Nanobody replacements against a NifU C-terminal domain

The binder covers a largely helical patch on its target, a NIF system FeS cluster assembly NifU C-terminal domain-containing protein. The patch mixes greasy side chains with polar and charged ones. All structures and changes in binding described here come from computation, not experiment.

Target sequence: MASKEQIEVVLEKVRAGLRSEGGDIEFVDIKDNVMYVKLKGACGTCQMSTLTMKNWVEATIKREIPEITAVQAV

Starting nanobody: QVQLVESGGGPVEAGGSLRLSCAASGRTDSIAYSAWFRQAPGKEREFLSVLRWSDGSTSIADSVKGRFTMSRDPAKITVYLQMNGLKPEDTAVYYCAATDVDLADSPSNEHFYHDWGQGTQVTVSS

Co-folded model of the target and the binder:
């Protein structure tokens, strides 16, 4: 299982992408190899499809932490 | 994950033309988008063009529209950037990028591309 420090390093890479669209992300938990996050941001980034954002966040995290099988927004 | 290798850069005189190539290898069946970016010395990386692999459609940045075109060879899993009417201002390192994510609403954002080539230098002399 990735350490808390490793998770934060990966989340900063995700934040770089999200902040370029006015969004942000907060780590919530990992349970059964699923990462739970809160997606944050200005309404401007609400125009990006929820599916596109979730799929990109998930793909980015899984590349860096292969044991994560899915990412869920809470 | 794909490996991307750019080629075709080099010196060229103003008004000249170059065609850049970007060959992909590895898990190439998952590529959704391929894109070209460039970075001039001391400047931020700039989006130039994107190709959607599902239908081959392309979009070109306004700054190079009419001079640059993007194309592909699906048999070789290769994308190209045809650059005409080159100016000294086009001097930069040119990068190929790819992602397996559908970027329908943000295809010009460099932060959304996961795989990048090493870059190829284009130097336009006056």
């Amino acid at each position: 299982m990735a350490s808390k420090e490793q998770i934060e390093v990966v989340l900063e890479k995700v934040r770089a992408g999200l902040r370029s669209e006015g969004g942000d992300i907060e780590f919530v938990d990992i349970k059964d190899n699923v990462m739970y996050v809160k997606l944050k941001g200005a309404c401007g980034t609400c125009q990006m499809s929820t599916l596109t954002m979730k799929n990109w966040v998930e793909a980015t995290i899984k590349r860096e932490i292969p044991e994560i099988t899915a990412v869920q927004a809470v | 994950q794909v490996q991307l290798v750019e080629s075709g850069g080099g010196p060229v005189e103003a008004g000249g033309s170059l065609r850049l190539s970007c060959a992909a290898s590895g898990r190439t069946d998952s590529i959704a988008y391929s894109a070209w970016f460039r970075q001039a010395p001391g400047k931020e990386r700039e989006f130039l063009s994107v190709l959607r692999w599902s239908d081959g459609s392309t979009s070109i940045a306004d700054s190079v529209k009419g001079r640059f075109t993007m194309s592909r060879d699906p048999a070789k899993i290769t994308v190209y950037l045809q650059m005409n009417g080159l100016k000294p201002e086009d001097t930069a390192v040119y990068y190929c990028a790819a992602t397996d994510v559908d970027l329908a609403d943000s295809p010009s954002n460099e932060h959304f591309y996961h795989d990048w080539g090493q870059g190829t230098q284009v130097t336009v002399s006056s």

Residues are numbered sequentially along each chain, not by an antibody scheme. The binder starts out using mainly its CDR3 loop, which reaches the target's A16, G17, S20 and E21 in one stretch and M48, S49, W56, T60 and R63 in another. Every replacement is in the binder. Each mutant is made from and compared with the baseline, the best design so far.

1. Problem: The binder's H114, in CDR3, hydrogen-bonds to target W56 and T60 and rests against R63. Is the H114P mutant predicted to bind more strongly? Solution: No, it appears to bind more weakly, and the starting design stays. The model cannot place the mutant with confidence. Proline has neither histidine's polar ring nor a backbone NH, so it probably forfeits those bonds and may also bend the loop.

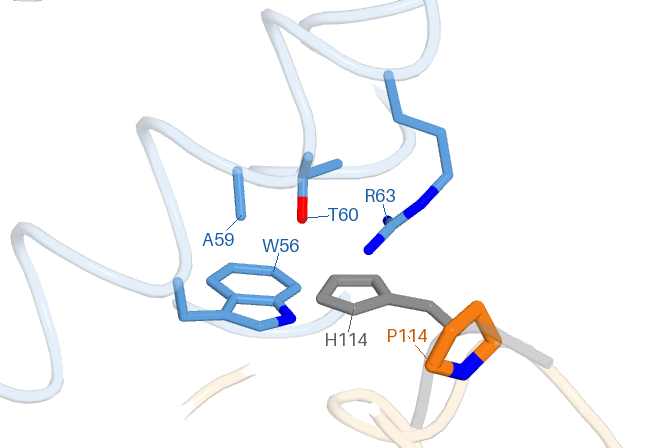
H114P beside target W56, A59, T60 and R63, with the old side chain gray, the new one orange and target residues blue. In every panel, a dashed line is a polar contact in that particular model; the text counts only contacts that most of the models share.

2. Problem: In CDR3, T99 has no steady contact with the target, while H111 lies against target A16 and G17. Does T99I+H111L strengthen predicted binding? Solution: Yes, it does, and this mutant becomes the baseline. I99 still has no steady contact, and L111 covers the same spot as the histidine. Binder L103 gains contact with target T52, while hydrogen bonds from binder D105 to the target's S49 backbone and from binder S106 to target E21 disappear. Leucine plausibly suits the small, nonpolar alanine and glycine surface, but neither replacement can be credited alone.

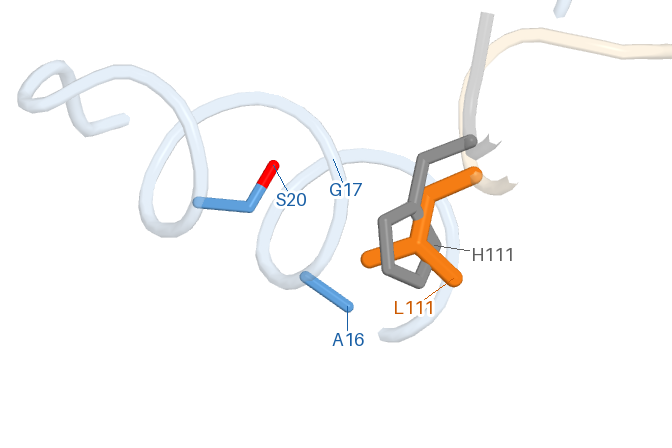
H111L with target A16, G17 and S20.

3. Problem: Y33 sits in CDR1 and makes no lasting target contact. Does Y33L show enhanced predicted affinity over the baseline? Solution: Yes, enhanced, and it is carried forward. L33 also stays off the target, yet CDR3 contacts shift. Binder S106 regains its bond to target E21, and binder H114 settles against target A59 and T60 while losing its bond to W56. A salt bridge from binder D100 to target R63 goes, as does L103's contact with T52. The benefit is presumably indirect, perhaps through how CDR3 sits against the nanobody's body.

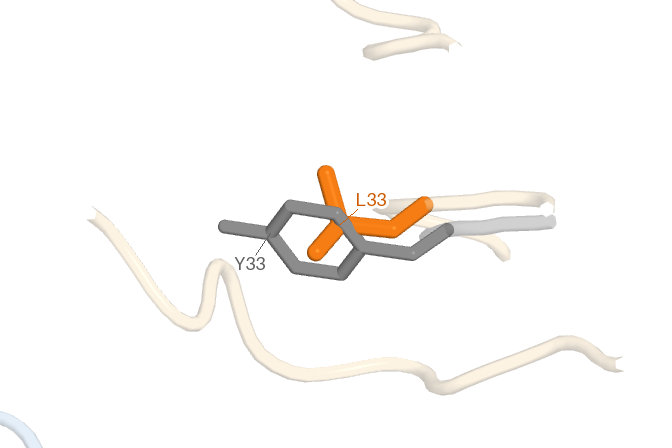
Y33L, with no target residue close enough to be drawn.

4. Problem: F112, in CDR3, nestles among target G17, E21, M48 and W56, and its backbone hydrogen-bonds to W56. Is F112Q predicted to bind more strongly? Solution: No, it appears to bind far more weakly and is dropped. No reliable docking arrangement emerges. The phenyl ring likely anchors the loop between both stretches of the target, filling a space that flexible, polar glutamine fills poorly.

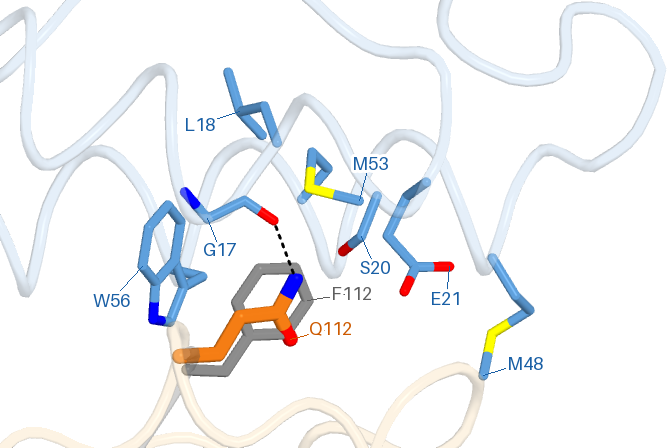
F112Q among target G17, L18, S20, E21, M48, M53 and W56.

5. Problem: In CDR3, L103 leans on target W56, and D115 forms a salt bridge with target R63. Does L103N+D115Y strengthen modelled binding? Solution: No, modelled binding gets much weaker, and the baseline stands. The mutant's position on the target is uncertain. Asparagine puts a polar group where leucine met the tryptophan, and tyrosine removes the charge that paired with arginine. Either or both could be responsible.

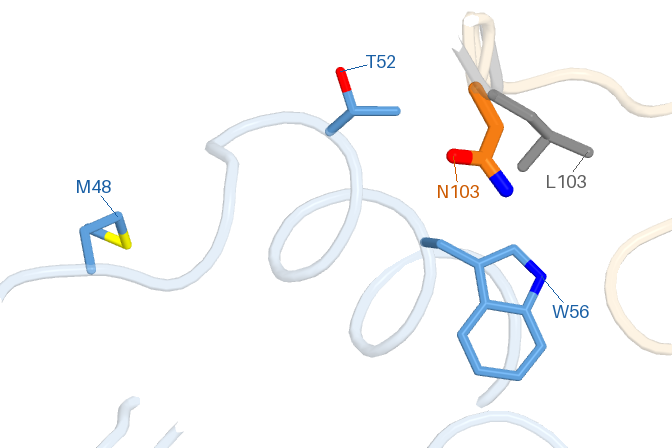
L103N with target M48, T52 and W56.

6. Problem: L103V alone shortens the CDR3 side chain that meets target W56 while keeping it hydrophobic. Does it show enhanced computed affinity? Solution: No, diminished, so leucine stays. V103 touches target M48 and T52 as well as W56, and binder L111 adds contact with target A16. These broader contacts do not explain the decline. Leucine's reach may fit the tryptophan better, or valine's branching near the backbone may strain the loop.

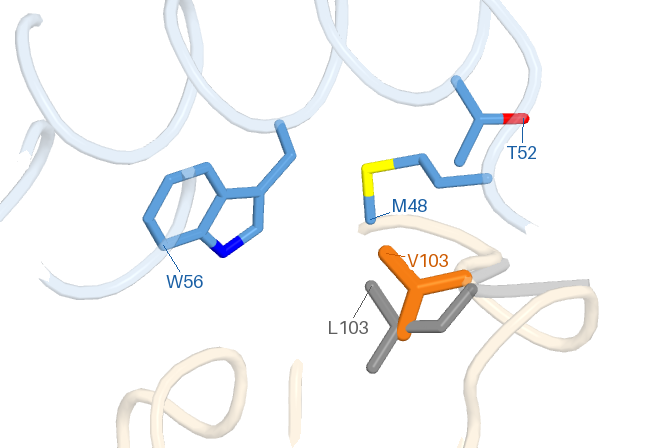
L103V with target M48, T52 and W56.

7. Problem: The baseline's L111, in CDR3, lies over target G17. Is L111Y predicted to bind more strongly? Solution: No, it appears to bind more weakly, and leucine is kept. Y111 rests against target S20 instead of G17. Glycine leaves the helix backbone exposed, and a compact aliphatic group probably sits there better than a long ring with a polar tip.

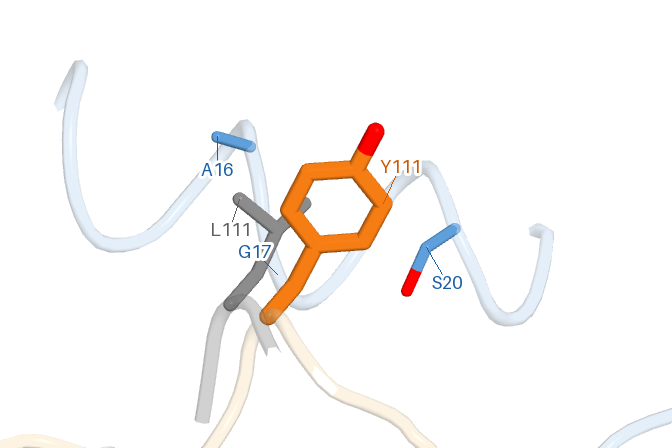
L111Y with target A16, G17 and S20.

8. Problem: N109, in CDR3, hydrogen-bonds to target S20 and E21. Does N109T strengthen predicted binding? Solution: No, predicted binding gets weaker, and asparagine remains. T109 only grazes those residues. Threonine is polar too, but it seems to lack the reach and bonding geometry of asparagine's amide.

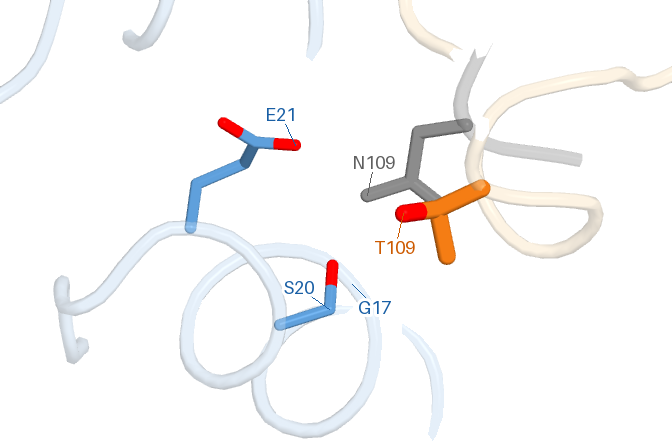
N109T with target G17, S20 and E21.

9. Problem: D105, in CDR3, now sits against target Q47. Does D105T show enhanced modelled affinity over the baseline? Solution: No, comparable, so it is not adopted. T105 keeps that contact and adds a hydrogen bond to the Q47 backbone, while binder H114 regains its bond to target W56. The added bonds may merely replace bonds to water, and the aspartate's charge seems dispensable.

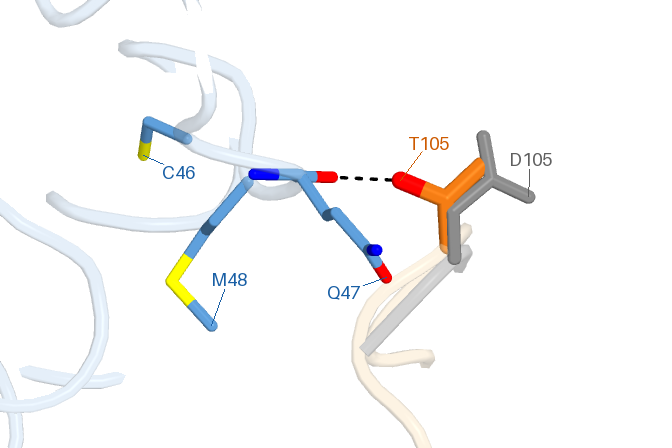
D105T with target C46, Q47 and M48.

10. Problem: In CDR3, D105 touches target Q47, and F112 sits among target G17, E21, M48 and W56. Is D105Y+F112H predicted to bind more strongly? Solution: No, it appears to bind more weakly and is set aside. Y105 reaches target E21, C43 and S49. H112 keeps the contacts with G17, E21 and W56 and adds a hydrogen bond to the G17 backbone, but leaves M48. Binder S106 loses its bond to E21. A smaller, more polar ring may anchor less well, or tyrosine may crowd E21; this mutant cannot separate the possibilities.

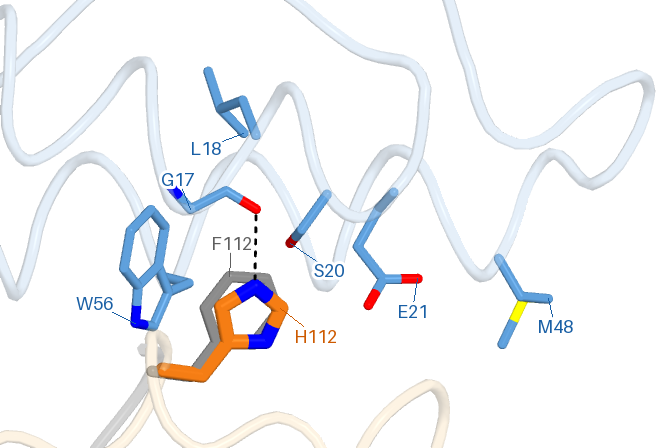
F112H among target G17, L18, S20, E21, M48 and W56.

11. Problem: In CDR3, D102 just brushes target T52, while N109 bonds to target S20 and E21. Does D102S+N109L strengthen computed binding? Solution: No, computed binding gets far weaker, and neither is retained. The model finds no convincing placement. Leucine resembles asparagine in size but cannot hydrogen-bond through its side chain, a likely liability beside serine and glutamate. D102S may also contribute.

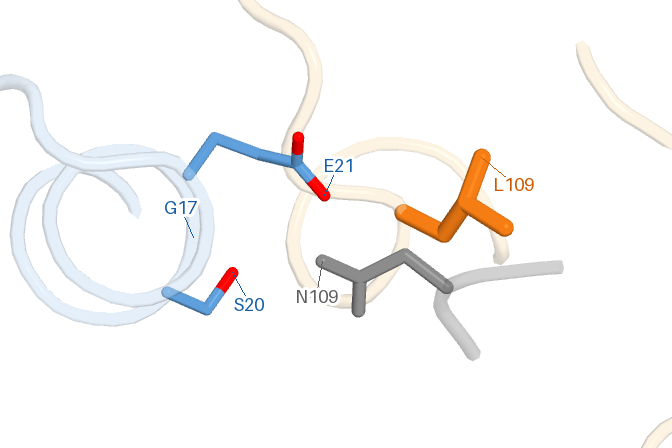
N109L laid onto the earlier design's pose, with target G17, S20 and E21.

12. Problem: N109G removes the CDR3 side chain that bonds to target S20 and E21. Does it show enhanced predicted affinity? Solution: No, diminished, and the baseline holds. G109 has no steady contact. The binder also loses S106's bond to target E21, H114's backbone bond to R63 and D105's contact with Q47, although L103 gains T52 and L111 gains A16. Together with the threonine result, this suggests that the amide matters and may help hold the loop in register.

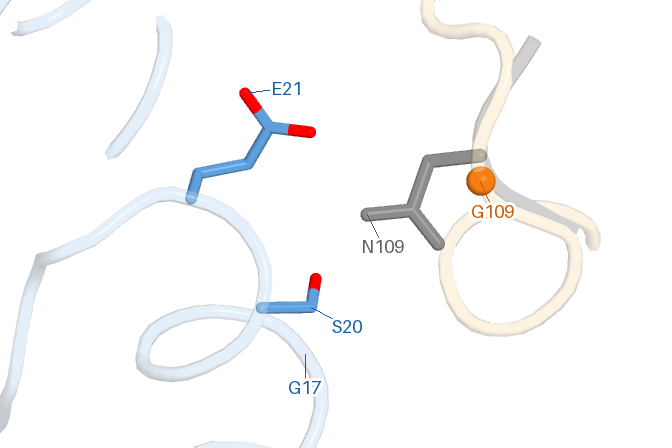
N109G with target G17, S20 and E21.

13. Problem: In CDR3, S106 hydrogen-bonds to target E21, and D115 pairs with target R63. Is S106H+D115Q predicted to bind more strongly? Solution: No, it appears to bind far more weakly and is discarded. H106 has no stable contact, and Q115 keeps a hydrogen bond to R63 without the charge pairing. Binder L103, L111 and H114 gain contacts with target M48, A16 and W56, respectively, but do not compensate. Both mutants that neutralize D115 fare much worse, which points to the salt bridge, though each carries another replacement.

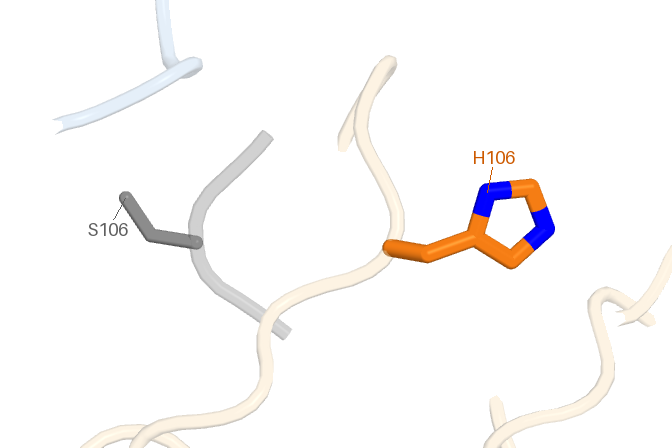
S106H, with the old binder laid onto the new pose and no target residue close enough to be drawn.

14. Problem: D105L puts a hydrophobic side chain where the CDR3 aspartate meets target Q47. Does it strengthen predicted binding? Solution: No, predicted binding stays about the same, and aspartate is kept. L105 only skims target S49. Binder H114 recovers its bond to target W56, and F112 loses contact with M48. With threonine and leucine both tolerated, this position probably contributes little.

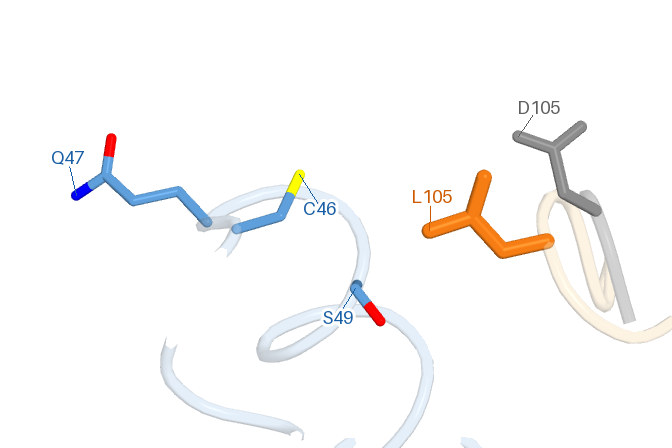
D105L with target C46, Q47 and S49.

15. Problem: P107 lies within CDR3 but has no steady target contact. Does P107A show enhanced computed affinity over the baseline? Solution: Yes, enhanced, making this the new baseline. A107 stays off the target too, and binder D105 loses contact with target Q47, so contacts do not account for the gain. Removing proline's backbone constraint may let neighboring S106 and N109 settle more comfortably.

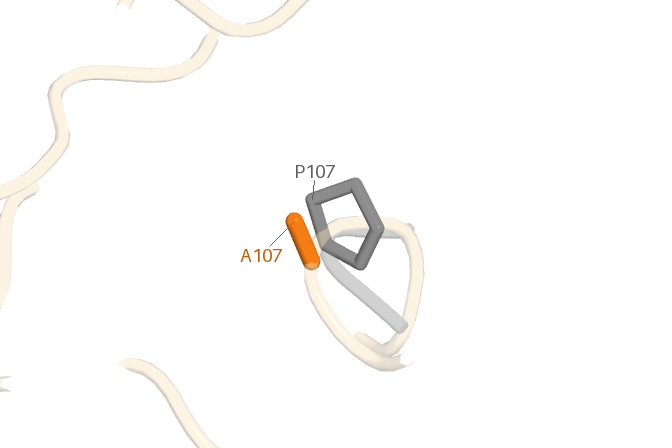
P107A, with no target residue close enough to be drawn.

16. Problem: A104, in CDR3, lightly touches target T52. Is A104S predicted to bind more strongly? Solution: No, it appears comparable, so alanine stays. S104 grazes target M48 and T52, and its hydroxyl apparently finds no useful partner.

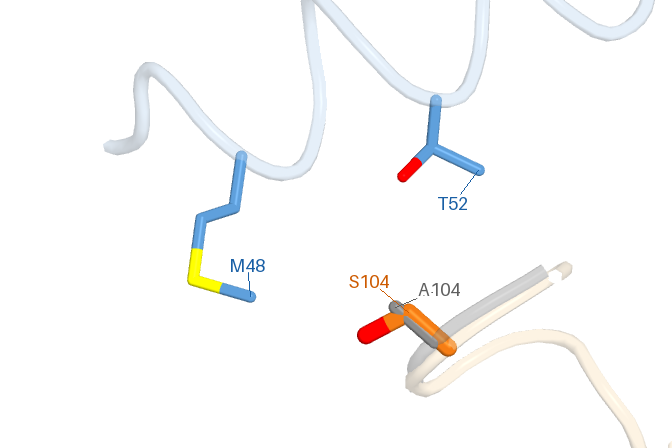
A104S with target M48 and T52.

The best design overall is Y33L+T99I+P107A+H111L. It is predicted to bind far better than the starting nanobody, although its modelled interface is only moderately confident.

Final nanobody: QVQLVESGGGPVEAGGSLRLSCAASGRTDSIALSAWFRQAPGKEREFLSVLRWSDGSTSIADSVKGRFTMSRDPAKITVYLQMNGLKPEDTAVYYCAAIDVDLADSASNELFYHDWGQGTQVTVSS

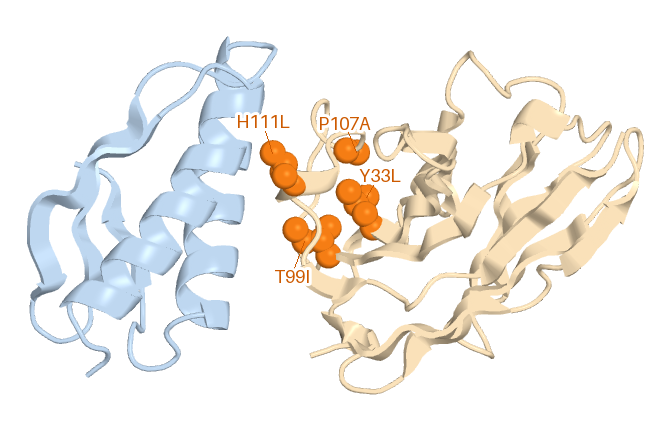
The whole final complex, with the target pale blue, the binder pale orange and side chains that differ from the start as orange spheres.

What does this target want from a binder? The predictions favor a hydrophobic center in CDR3. Binder F112 sits between target G17, E21 and W56, V101 and L103 lie against W56, and L111 covers G17. Around this center they favor matched polar groups: the N109 amide for target S20 and E21, the S106 hydroxyl for E21, H114 for T60 and R63, and a negative charge at 115 for R63. The evidence for S106 and D115 comes from contacts and paired replacements, and V101 is never varied.

The predictions argue against glutamine at binder position 112, proline at 114, valine at 103, tyrosine at 111 and giving up the amide at 109. Single replacements at 104 and 105 make little difference, and added contacts alone are a poor guide. Residues off the interface deserve attention too, since the models prefer leucine to tyrosine at 33 and alanine to proline at 107, probably for how they let CDR3 meet the target.